Side-chain changes in a nanobody modelled against bacterial uroporphyrin-III C-methyltransferase

Target, uroporphyrin-III C-methyltransferase (possibly a single domain): MGTLSLKRAYVPPDPNDGIRLLIDRLWPRGVSRSEAAIDCWMKEIAPSVPLRKWFGHDPARFAEFSERYREELDENPEAVAQLCDMVRQHDVTLVYAARDPHINHARVLAEYLAEHECSPNATT

Starting nanobody: QLQLVESGGGLVQAGGSMRLSCAASGTFSIFAMGWHRQAPGKQRELVAKIADDLILIDDSVKGRFTISRDNTKNTVYLQMNSLKVEDTAVYYCAANLLPGSREAYWGQGTQVTVSS

Here is the predicted structure of the unmutated complex.
């Protein structure tokens, strides 16, 4: 069982971050690739472009954004399973660029993983 | 019908430690348990959550707080070390019975006050 955390891309990497996964569709502006210590860039798990643009980081839309992003995750089981496999085996930090640490897609993704069984049910 | 009872809060000096406990009543099988906190004038925020196959922890407390769970007693614990004045808040226990459900059951909260 691993530990999952969230960290803004603009906060320096820490050895205790474990595996650092960038979950934005675009690389964070102004962040050096060599210094970011990103182990994997998982673009495919980010919210769709239309959803991200509609949300626009508007706090009033966050509840609906959360529902719609969870629906997108429900329809993306391959990406979710890959992330679940990493979290089961390693400490993982989800890296994101959004300014608000509480109103962003990384928060929704982390809660989604904590709300769902990450184990495949087909082998047991 | 599920009731969550927090204990262990109180007053502590900065740099000190405190352990919170939350016991769930009944014979329910509980998928996830966790802690949230609410400081005066702020929104409630997640501190840590433990489910069957992962621990979710807020970065602001990572390395200082540890969540653990005793499934035989349906009890979750929060060990809080290196406490800061900013950790002052009402701490709420929360539980989710089923995977995929966002319905959470909440305790009444316990006050943690960190003095300098």

In the starting model, binder CDR2 pairs backbone to backbone with target Gly2 and Leu4 and rests against the helical residues Val87, Ala110, Leu113 and Ala114. CDR1 and CDR3 meet target Glu115 to Glu117. Numbering is sequential along each chain and follows no antibody scheme. All structures and effects on binding are computed predictions, not measurements.

The first design combines L56H and P99H. Binder Leu56 lies against target Leu4 and Ala110, and binder Pro99 against target Glu117. The pair is predicted to destabilize the complex, so the starting nanobody remains the working design. No reliable placement emerges. A polar ring may suit the nonpolar patch poorly, but the two effects cannot be separated.

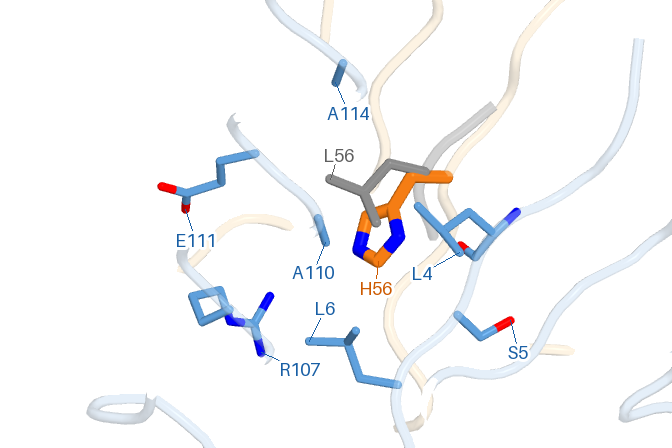
L56H overlaid on the earlier pose near target Leu4 and Ala110, with the old side chain gray, the new one orange and target residues blue. Dashes in these pictures mark polar contacts in a single prediction; the text counts only contacts that most of the models share.

F31H changes a CDR1 phenylalanine that contacts target Glu115, His116 and Glu117. Computed binding goes up, and the change is kept. The histidine hydrogen-bonds to the backbone of target Ala114, while binder Asp53 gains contact with target Cys118. A ring that can donate a hydrogen bond probably suits this polar helix end.

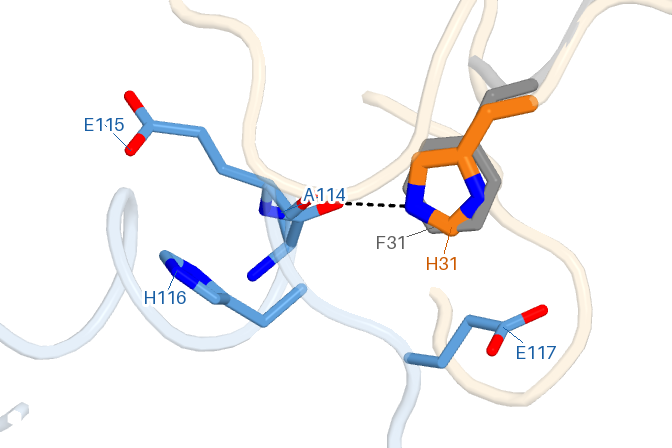
F31H beside target Ala114 to Glu117.

N96Q lengthens a CDR3 asparagine that has no consistent target contact. The result is a large predicted loss, and the change is dropped. The binder has no dependable pose, and the contacts do not explain why.

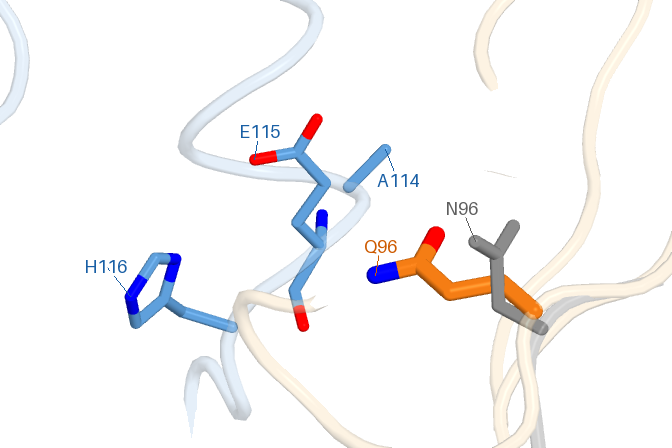
N96Q overlaid on the earlier pose near target Ala114 to His116.

The next design pairs N96Q with L54F, which replaces a CDR2 leucine touching target Val87, Leu113 and Ala114. It comes out ahead in the prediction, and both changes enter the working design. Binder Phe54 keeps those contacts and adds target Leu4 and Cys118, while binder Gln96 rests on target Glu115 and hydrogen-bonds to its backbone. Since N96Q alone fares badly, phenylalanine makes the difference, perhaps by filling the hydrophobic hollow more completely. Whether glutamine adds anything is unresolved.

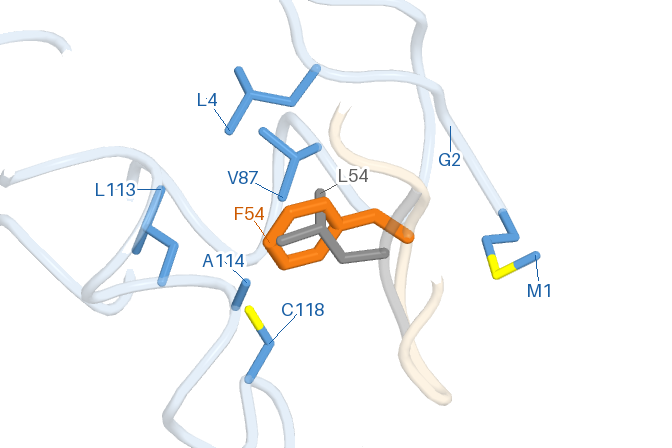
L54F among target Leu4, Val87, Leu113, Ala114 and Cys118.

I57Y replaces a CDR2 isoleucine that touches target Thr3 and shares a backbone hydrogen bond with target Leu4. This design is expected to be a much weaker binder and is set aside. Its placement is uncertain, possibly because the strand pairing benefits from a β-branched residue.

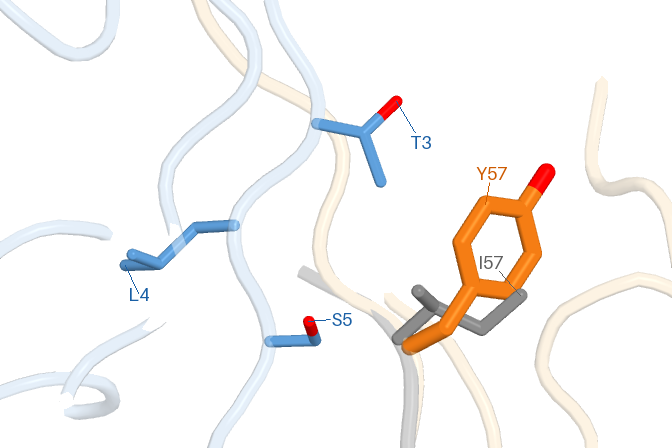
I57Y overlaid on the earlier pose along target Thr3 to Ser5.

F28D puts an acid in place of a CDR1 phenylalanine with no lasting target contact. It is predicted to stabilize the complex and is carried forward. The aspartate makes no steady contact either, so the interface offers no direct explanation.

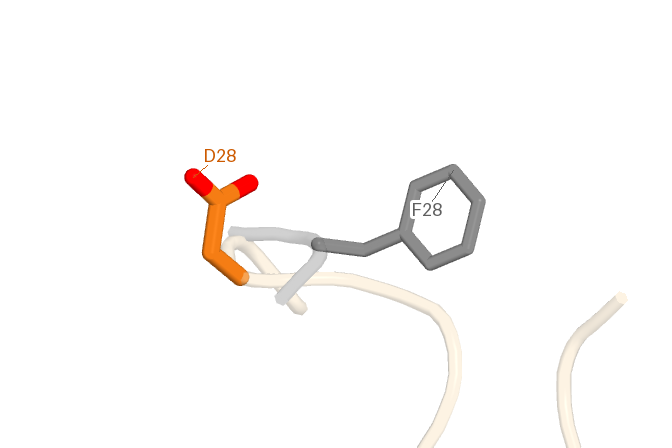
F28D, with no target residue close enough to draw.

F54Y adds a hydroxyl to the binder ring seated among target Leu4, Val87, Leu113 and Ala114. Computed binding drops sharply, and phenylalanine stays. No convincing pose is found, which may reflect the cost of burying a hydroxyl in a snug, nonpolar space.

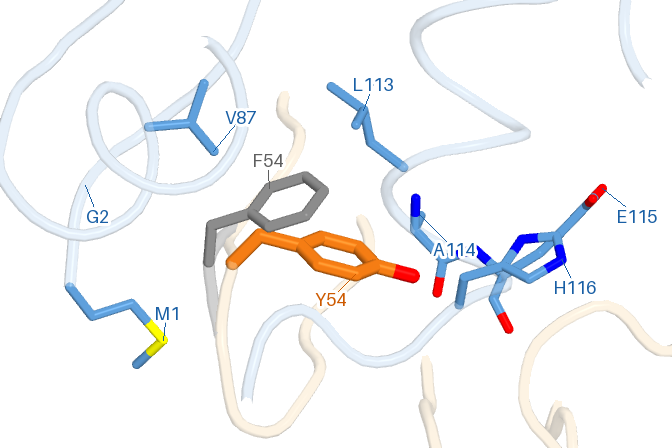
F54Y overlaid on the earlier pose near target Val87, Leu113 and Ala114.

L56W enlarges the binder side chain lying on target Leu4 and Ala110. It falls far behind in the prediction and is discarded. The binder cannot be placed reliably, and the indole is plausibly too bulky for the space between the target's strand and helix.

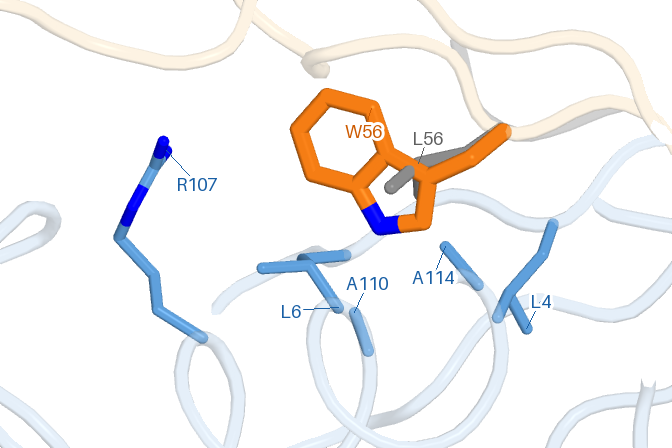
L56W near target Leu4, Leu6 and Ala110.

L56M offers the same two target residues an unbranched side chain close to leucine in size. A large predicted loss follows, so leucine is retained. The pose is again unsettled, suggesting that leucine's shape matters as well as its hydrophobicity.

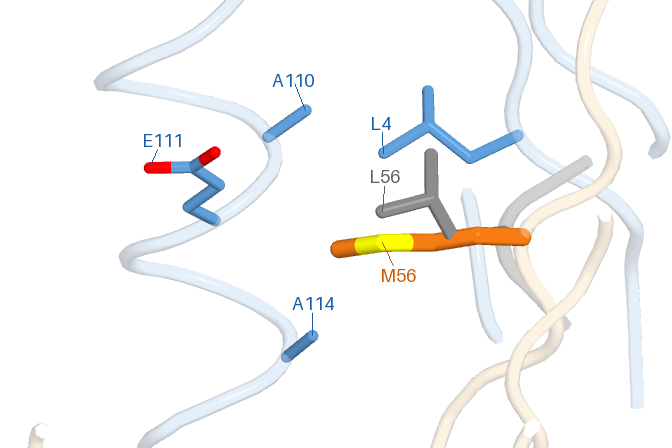
L56M overlaid on the earlier pose near target Leu4 and Ala110.

F54L restores the original leucine where the binder's ring meets target Leu4, Val87, Leu113 and Ala114. The design is expected to be a weaker binder and is not kept. The nanobody shifts, putting the leucine against target Ile19, Asp39, Cys40 and Met86. Binder Asp53 loses contact with target Arg88, and binder Arg102 with target Glu115. Leucine occupies the original site in the starting design, so the need for the ring may depend on later changes, particularly N96Q.

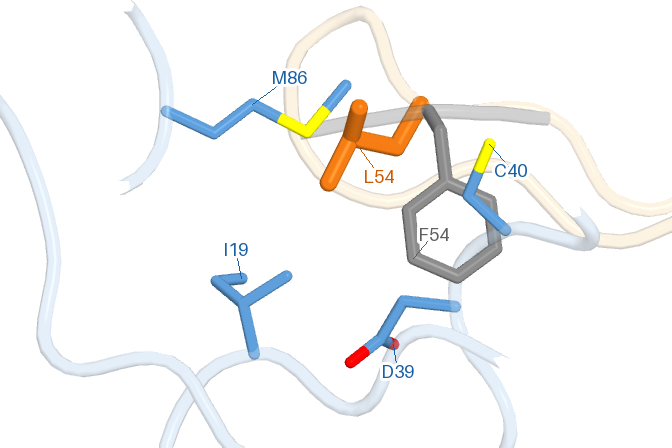
F54L near target Ile19, Asp39, Cys40 and Met86, with the earlier binder overlaid on the new pose.

P99K exchanges the CDR3 proline resting on target Glu117 for a flexible, positive residue. Computed binding goes down, and proline remains. The lysine touches target His116 and Glu117 without forming a salt bridge. Binder Asp53 moves close to the like-charged target Glu117, and binder Ile57 loses contact with target Thr3. That repulsion or a looser loop could be responsible.

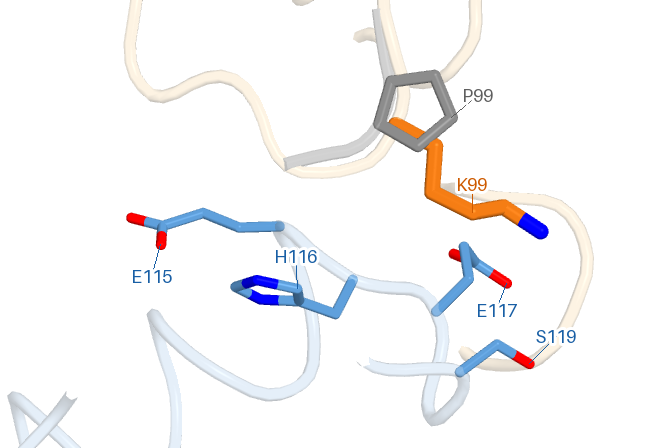
P99K beside target His116 and Glu117.

G100R adds a side chain to a CDR3 glycine whose backbone hydrogen-bonds to that of target Glu115. It comes out behind in the prediction and is left out. The bond survives and the arginine also touches target His116, so the cost may lie in a loop shape that glycine adopts more easily.

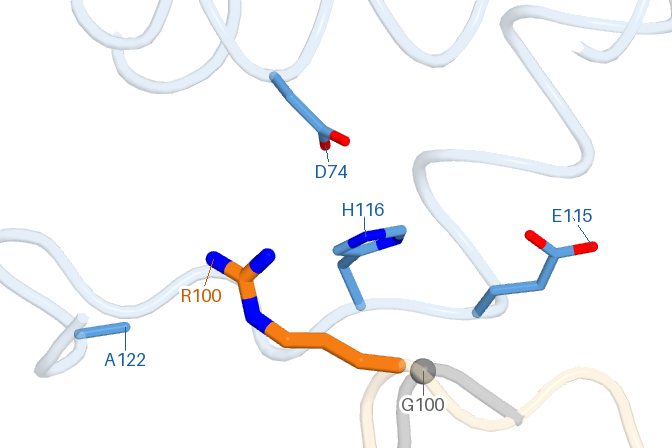
G100R near target Glu115 and His116.

L56Y substitutes a phenol ring for the binder leucine contacting target Leu4 and Ala110. It is predicted to destabilize the complex greatly and is rejected. No trustworthy pose results, consistent with a site shaped closely around leucine.

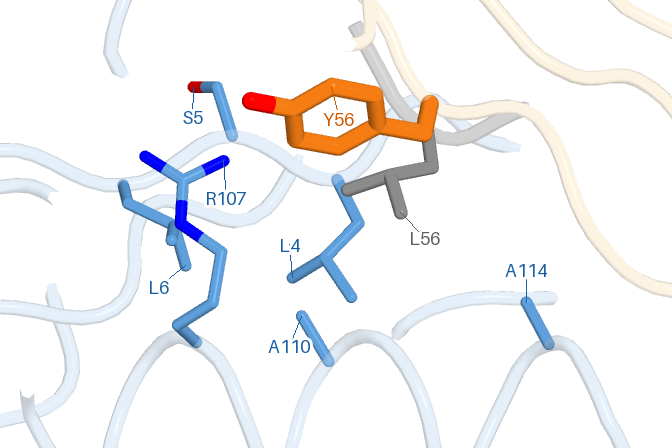
L56Y overlaid on the earlier pose near target Leu4, Arg107 and Ala110.

I55N alters a CDR2 isoleucine that lies against target Thr3 and makes backbone hydrogen bonds with target Gly2 and Leu4. The predicted loss is large, and the working design is unchanged. Asparagine preserves both bonds but loses the side-chain packing. Binder Lys62 gains contact with target Ser5 and a salt bridge to target Asp17, which apparently cannot make up for a nonpolar, β-branched residue covering the paired strands.

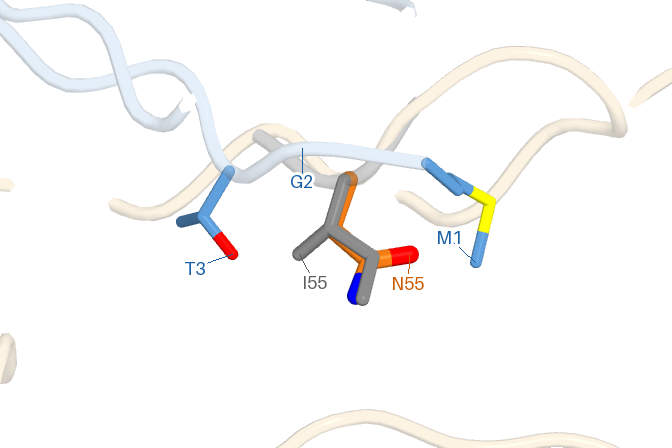
I55N beside target Met1, Gly2 and Thr3.

A51S adds a hydroxyl to a CDR2 alanine that only grazes target Met1 and Ala114. This brings a predicted gain, and serine joins the working design. It merely brushes target Met1. Binder Asp59 is no longer close to target Asp17, which might ease repulsion, but the same separation occurs with I55N, so the cause remains unclear.

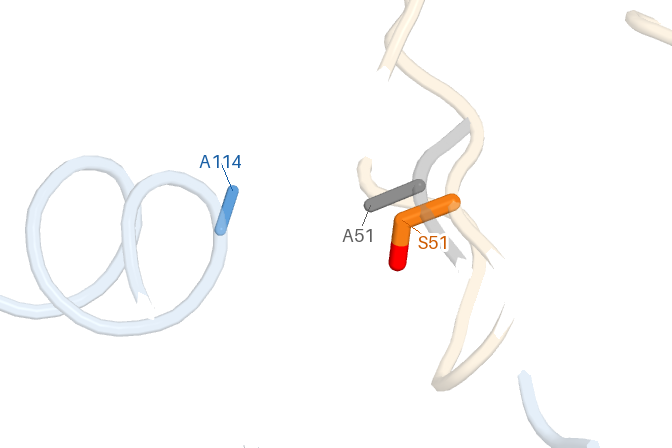
A51S near target Ala114.

Another design combines L56M with R102P. Binder Leu56 contacts target Leu4 and Ala110, while Arg102 in CDR3 forms a salt bridge with target Glu67 and lies against target Glu115 and the like-charged Arg70. Computed binding falls steeply, and neither change is kept. The binder finds no reliable pose. Proline cannot form the salt bridge, but L56M already fares badly alone, so proline's share is unknown.

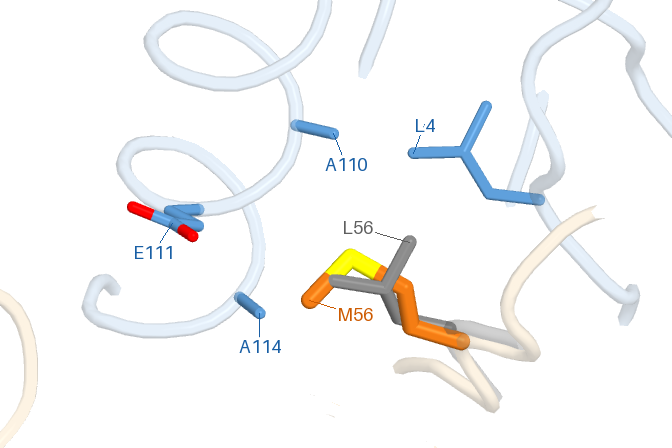
L56M overlaid on the earlier pose near target Leu4, Ala110 and Ala114.

F54W expands the binder ring that contacts target Leu4, Val87, Leu113, Ala114 and Cys118. The design is expected to be a far weaker binder, and phenylalanine is retained. Its placement is uncertain, probably because the hollow cannot take a ring larger than phenyl.

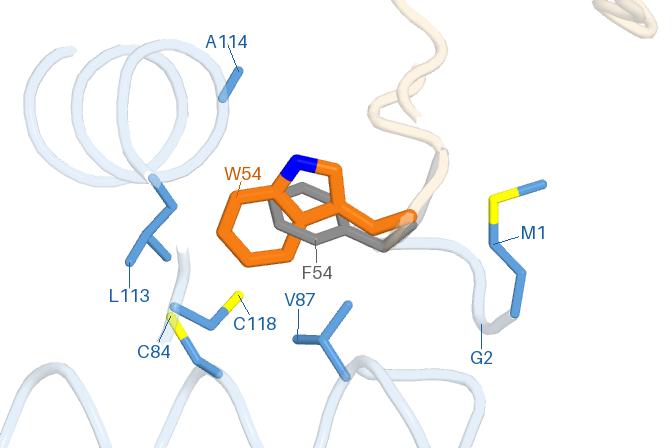
F54W among target Val87, Leu113, Ala114 and Cys118.

The best design overall carries F28D, F31H, A51S, L54F and N96Q. It comes out far ahead of the start in the prediction, with a confidently modelled interface.

Final nanobody: QLQLVESGGGLVQAGGSMRLSCAASGTDSIHAMGWHRQAPGKQRELVAKISDDFILIDDSVKGRFTISRDNTKNTVYLQMNSLKVEDTAVYYCAAQLLPGSREAYWGQGTQVTVSS

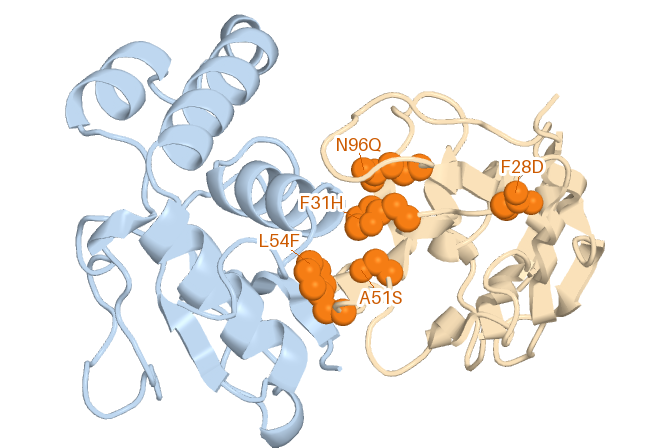
The final complex, with the target pale blue, the binder pale orange and side chains that differ from the start as orange spheres.

The predictions favor a binder whose CDR2 pairs with the target's N-terminal strand and presents closely fitted nonpolar side chains: phenylalanine at 54, isoleucine at 55 and 57, and leucine at 56. Around this core, binder His31, Gln96 and Gly100 hydrogen-bond to the backbone of target Ala114 and Glu115. Binder Asp58 and Arg102 form salt bridges with target Arg107 and Glu67, respectively, though neither is tested alone. Binder Asp28 and Ser51 are also favored, for reasons the contacts leave open.

The predictions disfavor larger rings or a return to leucine at binder position 54, asparagine at 55, aromatic residues or methionine at 56, and tyrosine at 57. In CDR3 they prefer Pro99 and Gly100 to long basic side chains, despite the nearby target glutamates.